# Fitting an antibody Fv to a Pseudomonas Cro/CI family regulator

A lysine projects from a helix of the target, a Cro/CI family transcriptional regulator from Pseudomonas, and meets both chains of an antibody Fv.

Target sequence: MDGNLGTRLKEERKRLLLSQHDFGAAGGVAENAQGHYERGERLPKSDYLMAVRKIGADVLYVLTGEHESVSSASLSNAEAKIVGHYRELDSIDKSSVSRIASSLSKE

Starting Fv: VH: EVKLEESGGGLVQPGGSMKLSCVASGFTDGRYWVNWVRQSPEKGLEWVAEIYTSSSEIVTYYAESVKGRFTISSDKSKRSVYLQMNNLRAEDTGIYFCSLRIDLAQYWGQGTLVTVSS VL: QAVVTQESALTTSPGETVTLTCRSSTGAVKSGYLVNWVQEKPDHLFTGLIGGTSKRLPGVPARFSGSLIGDKAALTITGAQTDDEAIYFCALLQIEGVVFGGGTKLTVL

In silico complex, binder last:
Amino acid sequence: MDGNLGTRLKEERKRLLLSQHDFGAAGGVAENAQGHYERGERLPKSDYLMAVRKIGADVLYVLTGEHESVSSASLSNAEAKIVGHYRELDSIDKSSVSRIASSLSKE
Amino acid sequence: EVKLEESGGGLVQPGGSMKLSCVASGFTDGRYWVNWVRQSPEKGLEWVAEIYTSSSEIVTYYAESVKGRFTISSDKSKRSVYLQMNNLRAEDTGIYFCSLRIDLAQYWGQGTLVTVSS
Amino acid sequence: QAVVTQESALTTSPGETVTLTCRSSTGAVKSGYLVNWVQEKPDHLFTGLIGGTSKRLPGVPARFSGSLIGDKAALTITGAQTDDEAIYFCALLQIEGVVFGGGTKLTVL
């Protein structure tokens, strides 16, 4: 399990410009519980994650480390398949695909 | 600048159908919420339906008063959200607004009037 | 389902501080949900003021602030102006939808 879930949760809170108190309240928890989540001392539950998603937290990123940085409205079916396959690759193969895409896009 | 424009309102008889549109522009696609909210003198502001959109999912929610009669949907290529309203009742009369939420930011349209009357 | 209650009307004067409140029938407005504040001016002009219970939205004057006071959400206008005369709605964002309050008509005399 990646040990950075709490760090990514903190990143999303800071991106939204919210204090631990206000972000935690949005998720239904007190400030100290929010602090525990961010330090990795306690894992958040699904109802908390659904609630903070409502305010714009990127819960997929918090859980997986992958941002929704690309708009789904801008992806074709072919592009979506490529992204799906890429996500299943190990780190070495991800690097290879990234190098190929970078090289070909430069022409 | 985000802009929202509702359309499709008008006069309809009880039991009829109507489709509202909300065209949104001036924002980068991504994760966002769109809500239909209606206003009437009797009930004030009343939430009607919500659609959450992300690259991986689309989730919809409905007020109990409209479940089974109304359907919210979207067409991302047209930057549009729709509200299909069937089996309309007098109590559905009101001004219908679409509201867009991106993170904490909120945007509202100018509304479209729906009148359900014989 | 929750019912959200607001003062029906408040009167203030220019330069005064006024606080509007927002209470939920299901208990304290404190956690699990966000409170948004929206201003309505004539001809159904809705403008978002506060998101995330306390975050002032871009372009909103600094005199507007949102907070939790006890078990209620609050919108405070510090130094009210005559053009703040409007109807103010709170919205309780729930996981499955949104609940609006009845609105507070603010008069600035």

Every structure here is computed, and every verdict on binding comes from a prediction about the interface, not a measurement. Binder residues carry VH or VL, while those without a prefix belong to the target. Numbering is sequential along each chain.

## VH G30→K + VH R31→T + VH Y52→P

What do these substitutions do to the starting design? They are expected to hurt. VH R31 forms a salt bridge with D58 and a hydrogen bond to the G56 backbone, VH Y52 rests against R53, and VH G30 has no steady partner. The mutant cannot be placed reliably. Losing the bridge or the aromatic ring could explain this, but the effects cannot be separated.

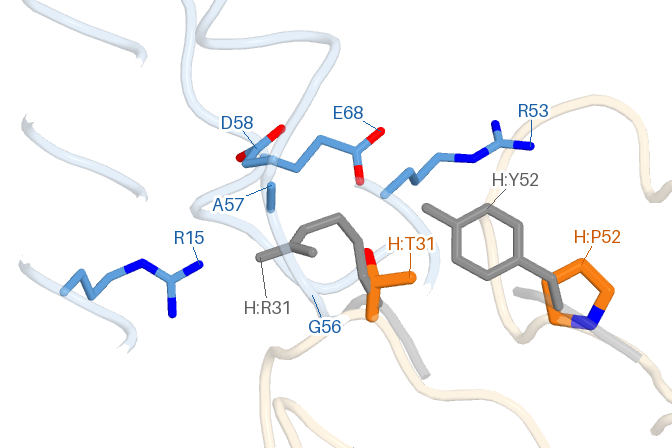
VH R31→T + VH Y52→P near R53, G56 and D58, with old side chains gray, new ones orange and target residues blue. The close-ups each come from a single predicted structure, whose polar contacts are dashed; a bond that most other predictions lack is treated as absent in the text.

## VH R31→Y + VL K30→Q + VL L34→Y

How do two tyrosines and a glutamine fare? This set should also hurt, and its pose is uncertain. Tyrosine cannot supply the charge that VH R31 offers D58, and a ring may crowd the spot where VL L34 meets I55. VL K30 only grazes A25.

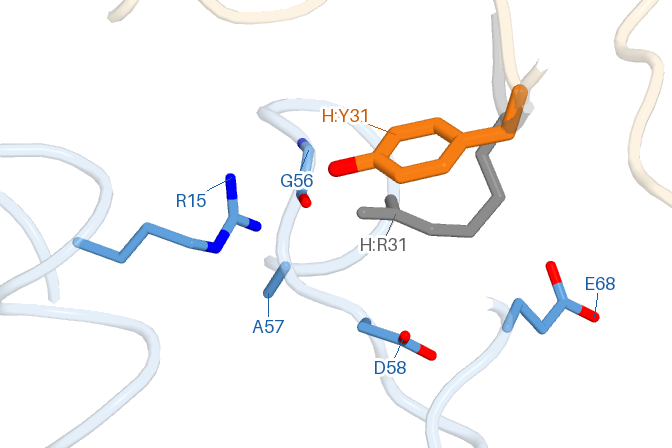
VH R31→Y beside R15, G56, D58 and E68.

## VH R31→N + VH E50→Y + VH S55→H

What if two charges go and a histidine arrives? Predicted binding suffers. The salt bridges from VH R31 to D58 and from VH E50 to K54 become impossible, whereas VH S55 has only faint contact with E68 and V70 to lose. No dependable pose emerges, and the missing charges are the likeliest cause.

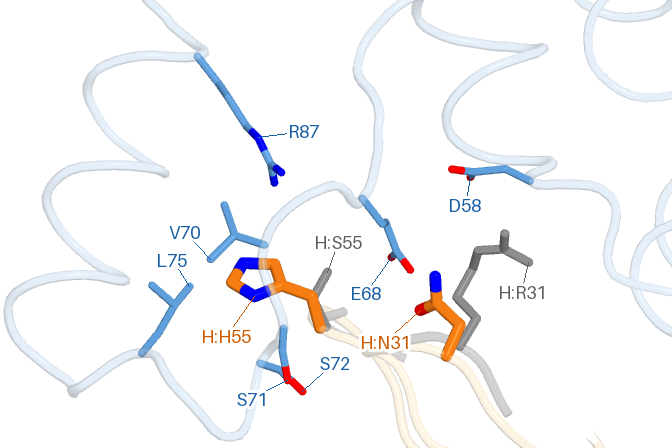
VH R31→N + VH S55→H with D58, E68 and V70.

## VL G32→F

Does a phenylalanine suit this CDR-L1 position? Here it is expected to hurt. VL G32 lies close enough to A25 for their backbones to hydrogen-bond. A large side chain may disturb that approach in this version of the loop, though the mutant gives no trustworthy structure to check.

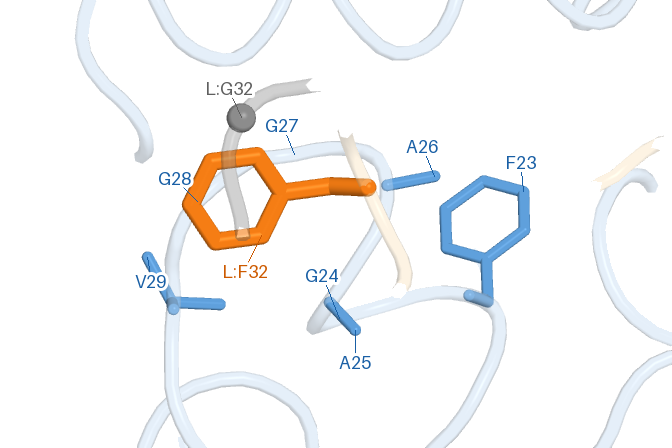
VL G32→F along the target stretch from F23 to V29.

## VH Y52→R + VL S54→Q + VL I95→P

What comes of altering three loops at once? The combination is predicted to hurt, leaving the docking unresolved. Arginine would put a positive charge beside R53, where VH Y52 packs. The other substitutions may disrupt the hydrogen bond from VL S54 to D22 and the contact of VL I95 with A51.

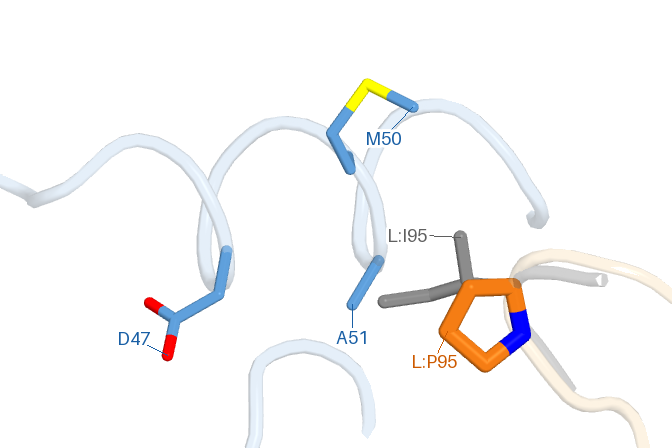
VL I95→P beside D47, M50 and A51.

## VL S54→N

Can one small polar residue stand in for another? The exchange is expected to hurt. The VL S54 hydroxyl hydrogen-bonds to D22. Asparagine can also donate a hydrogen bond, but its reach and geometry differ, which may be why no convincing pose is found.

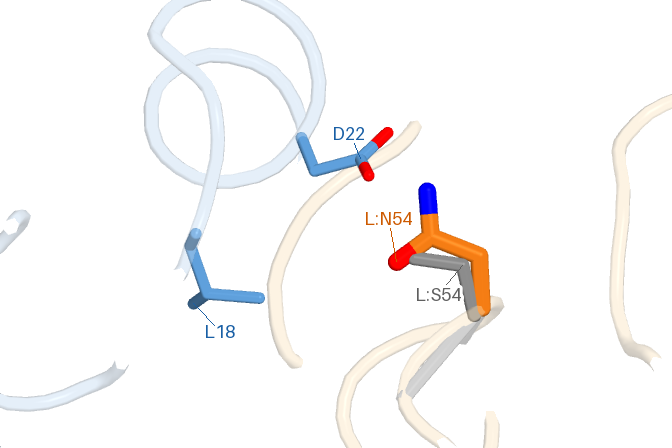
VL S54→N near L18 and D22.

## VH W33→E

How does an acid do in place of this tryptophan? It should hurt. VH W33 lies against K54, and the mutant has no settled placement. Although glutamate could in principle pair with lysine, the result suggests that a broad ring against the lysine's hydrocarbon stem is worth more here.

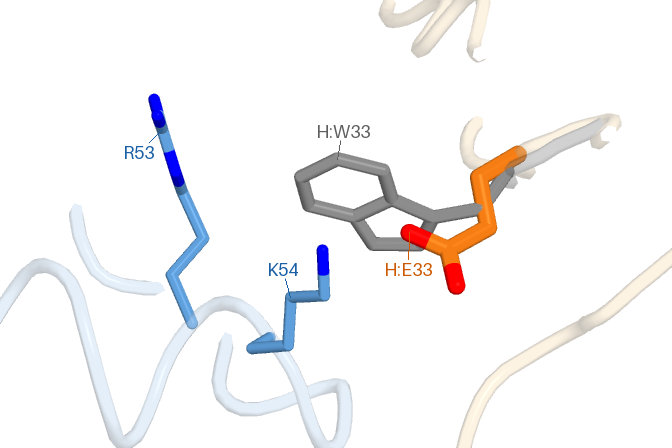
VH W33→E next to R53 and K54.

## VH E50→Y

What does this tyrosine do alone? By itself it is expected to hurt. It removes the salt bridge from VH E50 to K54, and the complex is no longer modelled with confidence. Lost charge, added bulk or both could be responsible. The starting design remains the running best.

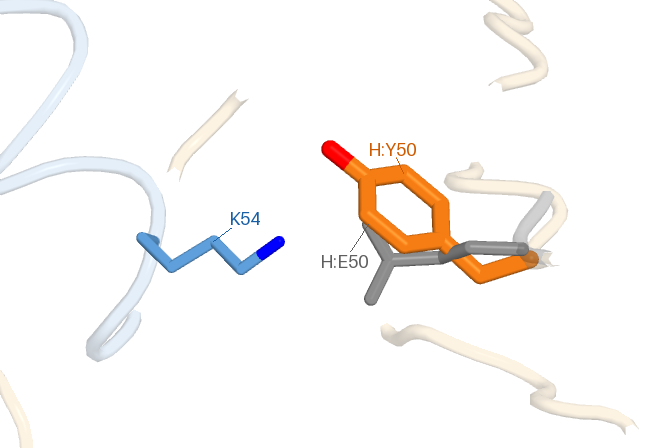
VH E50→Y facing K54.

## VH G30→I

What happens when this glycine gains a branched side chain? The substitution is expected to help, and the mutant becomes the running best. Where glycine has no lasting contact, VH I30 packs against E68, S69 and V70.

Elsewhere, VH W33 gains a hydrogen bond to the R53 backbone and VH S55 gains bonds to E68 and S69, while VL L93 leaves K54. The added surface plausibly settles VH against this target loop.

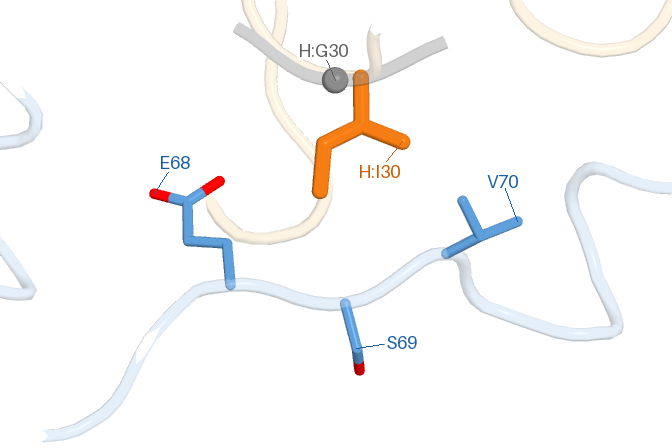
VH G30→I with E68, S69 and V70.

## VL L34→V

Does trimming one carbon matter? It is predicted to help, so valine is carried forward. Both side chains touch A26 and I55, and the contacts alone do not explain the gain. The shorter residue may simply fit this nonpolar spot more comfortably.

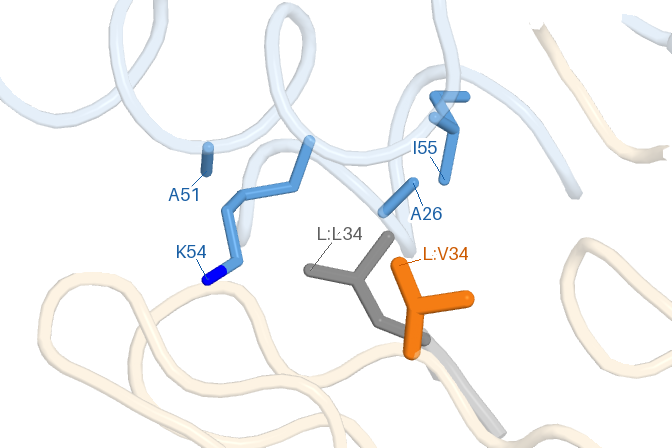
VL L34→V among A26, A51, K54 and I55.

## VL Y33→N + VL S54→R + VL Q94→P

What follows from a substitution in each VL binding loop? Together they should help, and all three join the running best. VL R54 packs against D22 and replaces serine's hydrogen bond with a salt bridge. VL P94 keeps the backbone bond to K54, and VL N33, like the tyrosine, only brushes A25.

K54 also gains packing from VL L93 and a backbone bond from VL I95, while VH I30 loses V70 and VH K76 loses S74. The new charge pair is an attractive explanation, but no mutant isolates it.

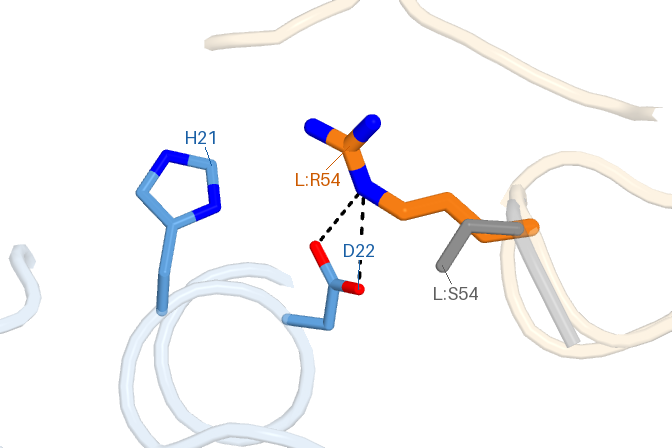
VL S54→R beside H21 and D22.

## VL I95→V

What does a similar trim do in CDR-L3? It is expected to make little difference, and isoleucine stays. Valine gives up D47 but retains M50, A51 and the backbone bond to K54, suggesting that the touch on D47 adds little.

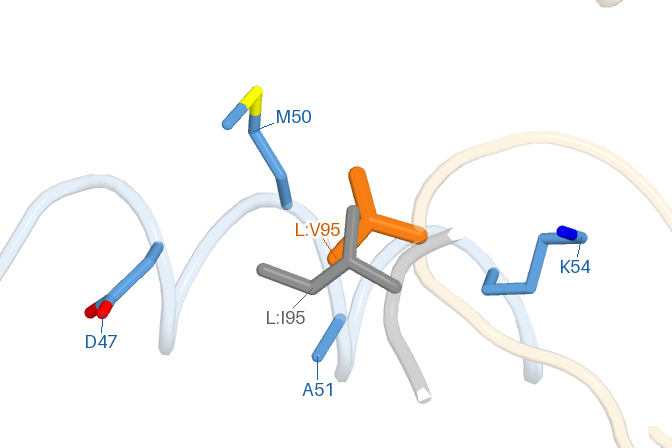
VL I95→V with D47, M50, A51 and K54.

## VH Y52→R + VL K30→R + VL I95→S

How does the running best take two arginines and a serine? They are expected to hurt badly, and no reliable pose results. Serine lacks the nonpolar bulk that VL I95 sets against M50 and A51, and VH R52 might repel R53. VL K30 hardly reaches A25, so its replacement seems less important, though the blame cannot be divided.

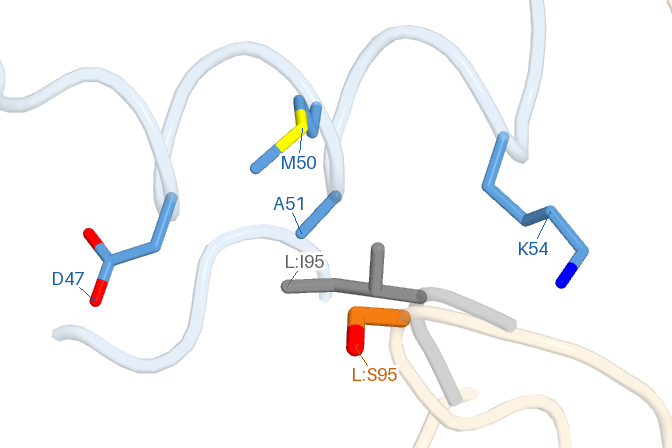
VL I95→S near D47, M50, A51 and K54.

## VL V34→Y

What does an aromatic ring do here? It is predicted to hurt a great deal. Tyrosine still contacts A26 and I55, so the partners offer no explanation. With valine ahead of leucine and far ahead of tyrosine, limited room is a reasonable inference.

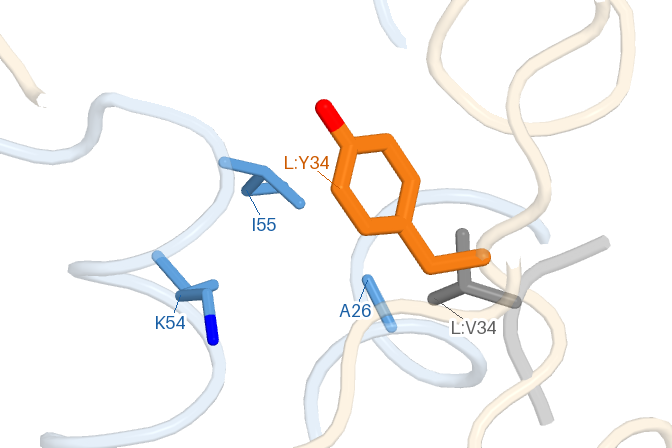
VL V34→Y beside A26, K54 and I55.

## VH E50→S

Can a small hydroxyl replace this acid? Predicted binding falls sharply. Serine cannot form the salt bridge with K54, and the mutant's placement is uncertain. Since both small and large neutral replacements are expected to hurt, the negative charge is probably what matters.

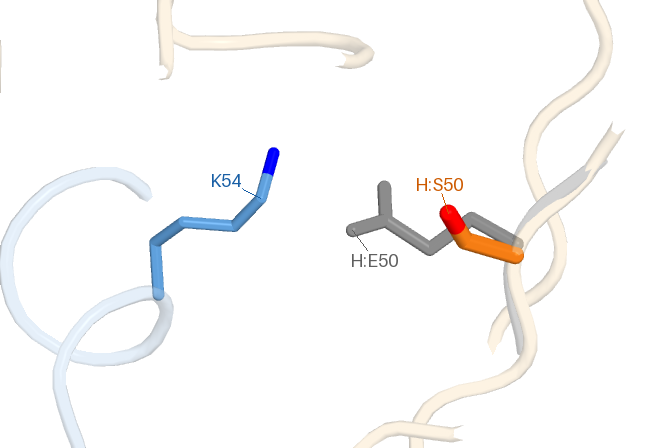
VH E50→S opposite K54.

## VH S56→F

What if a CDR-H2 serine becomes aromatic? The expected effect is about neutral, and the running best keeps serine. Phenylalanine trades a hydrogen bond to E68 for packing against L60 and E68, apparently an even exchange.

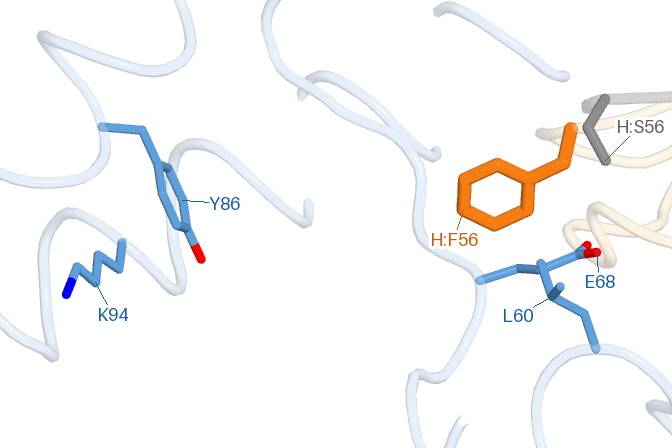
VH S56→F near L60 and E68.

## VH S55→G + VL K30→G + VL G32→F

How do two new glycines and a phenylalanine combine? They are expected to help, and this mutant takes over as the running best. VL G32, by now only skimming A25 and G28, gives way to a ring that lies across G28, V29 and A30. VH G55 loses serine's side-chain bond to E68 but keeps the backbone one, and VL G30 remains peripheral.

VH S56 adds a backbone bond to E68 and VL R54 a hydrogen bond to H21. Packing is lost between VH R31 and E68, VL R54 and D22, and VL L93 and K54. Because the same phenylalanine is unfavorable in the starting design, its value probably depends on its neighbors, perhaps through a more flexible CDR-L1.

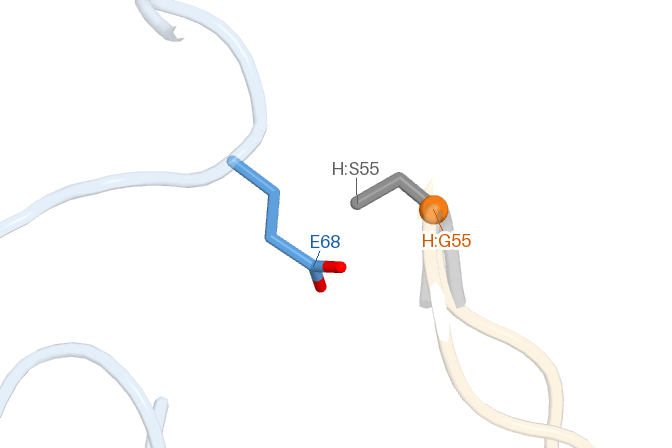
VH S55→G next to E68.

## VL S31→N + VL F32→G + VL N33→Q

What if glycine returns between two amides? The change is expected to hurt, so the running best stands. Packing against G28, V29 and A30 disappears, and the backbone bond to A25 shifts from VL N33 to VL G32. Both new amides make only glancing contact, and VL R54 loses H21, although VL L93 regains K54. Removing the ring is a plausible cause, but it is not tested alone.

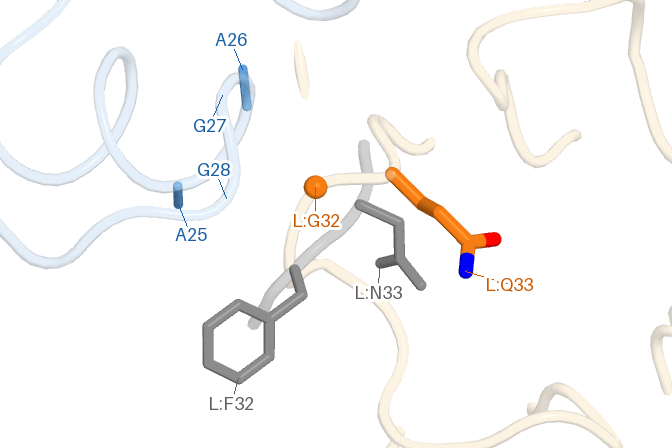
VL F32→G + VL N33→Q along A25, A26, G27 and G28.

## The resulting design

The best design overall combines VH G30→I + VH S55→G + VL K30→G + VL G32→F + VL Y33→N + VL L34→V + VL S54→R + VL Q94→P. It is predicted to bind far better than the start, with a confidently modelled interface.

Final Fv: VH: EVKLEESGGGLVQPGGSMKLSCVASGFTDIRYWVNWVRQSPEKGLEWVAEIYTSGSEIVTYYAESVKGRFTISSDKSKRSVYLQMNNLRAEDTGIYFCSLRIDLAQYWGQGTLVTVSS VL: QAVVTQESALTTSPGETVTLTCRSSTGAVGSFNVVNWVQEKPDHLFTGLIGGTRKRLPGVPARFSGSLIGDKAALTITGAQTDDEAIYFCALLPIEGVVFGGGTKLTVL

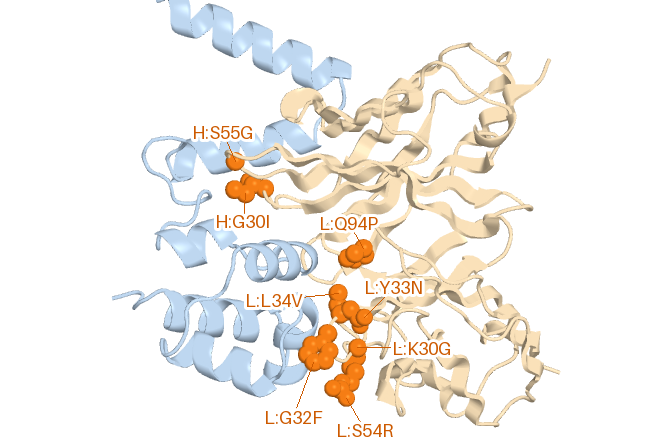
The whole final complex, with the target pale blue, the binder pale orange and side chains that differ from the start as orange spheres.

## What this target wants

The predictions favor surrounding K54 with an acid at VH 50, a broad ring at VH 33 and backbone hydrogen bonds from CDR-L3. They also favor designs that retain VH R31 against D58 and VH Y52 against R53, though neither is changed alone. Salt bridges from VH E57 to R53 and VH D103 to R15 persist but go untested.

Around that center, the preferred side chains are nonpolar and well sized: isoleucine at VH 30 for E68 and S69, compact valine at VL 34 for A26 and I55, and either one at VL 95 for M50 and A51. Arginine at VL 54, facing D22, and phenylalanine at VL 32, over G28 to A30, are supported only as parts of combinations.

The predictions disfavor neutralizing VH E50, replacing VH W33 with an acid, putting tyrosine at VL 34 or asparagine at VL 54, and adding the VL 32 ring to the otherwise unchanged starting design.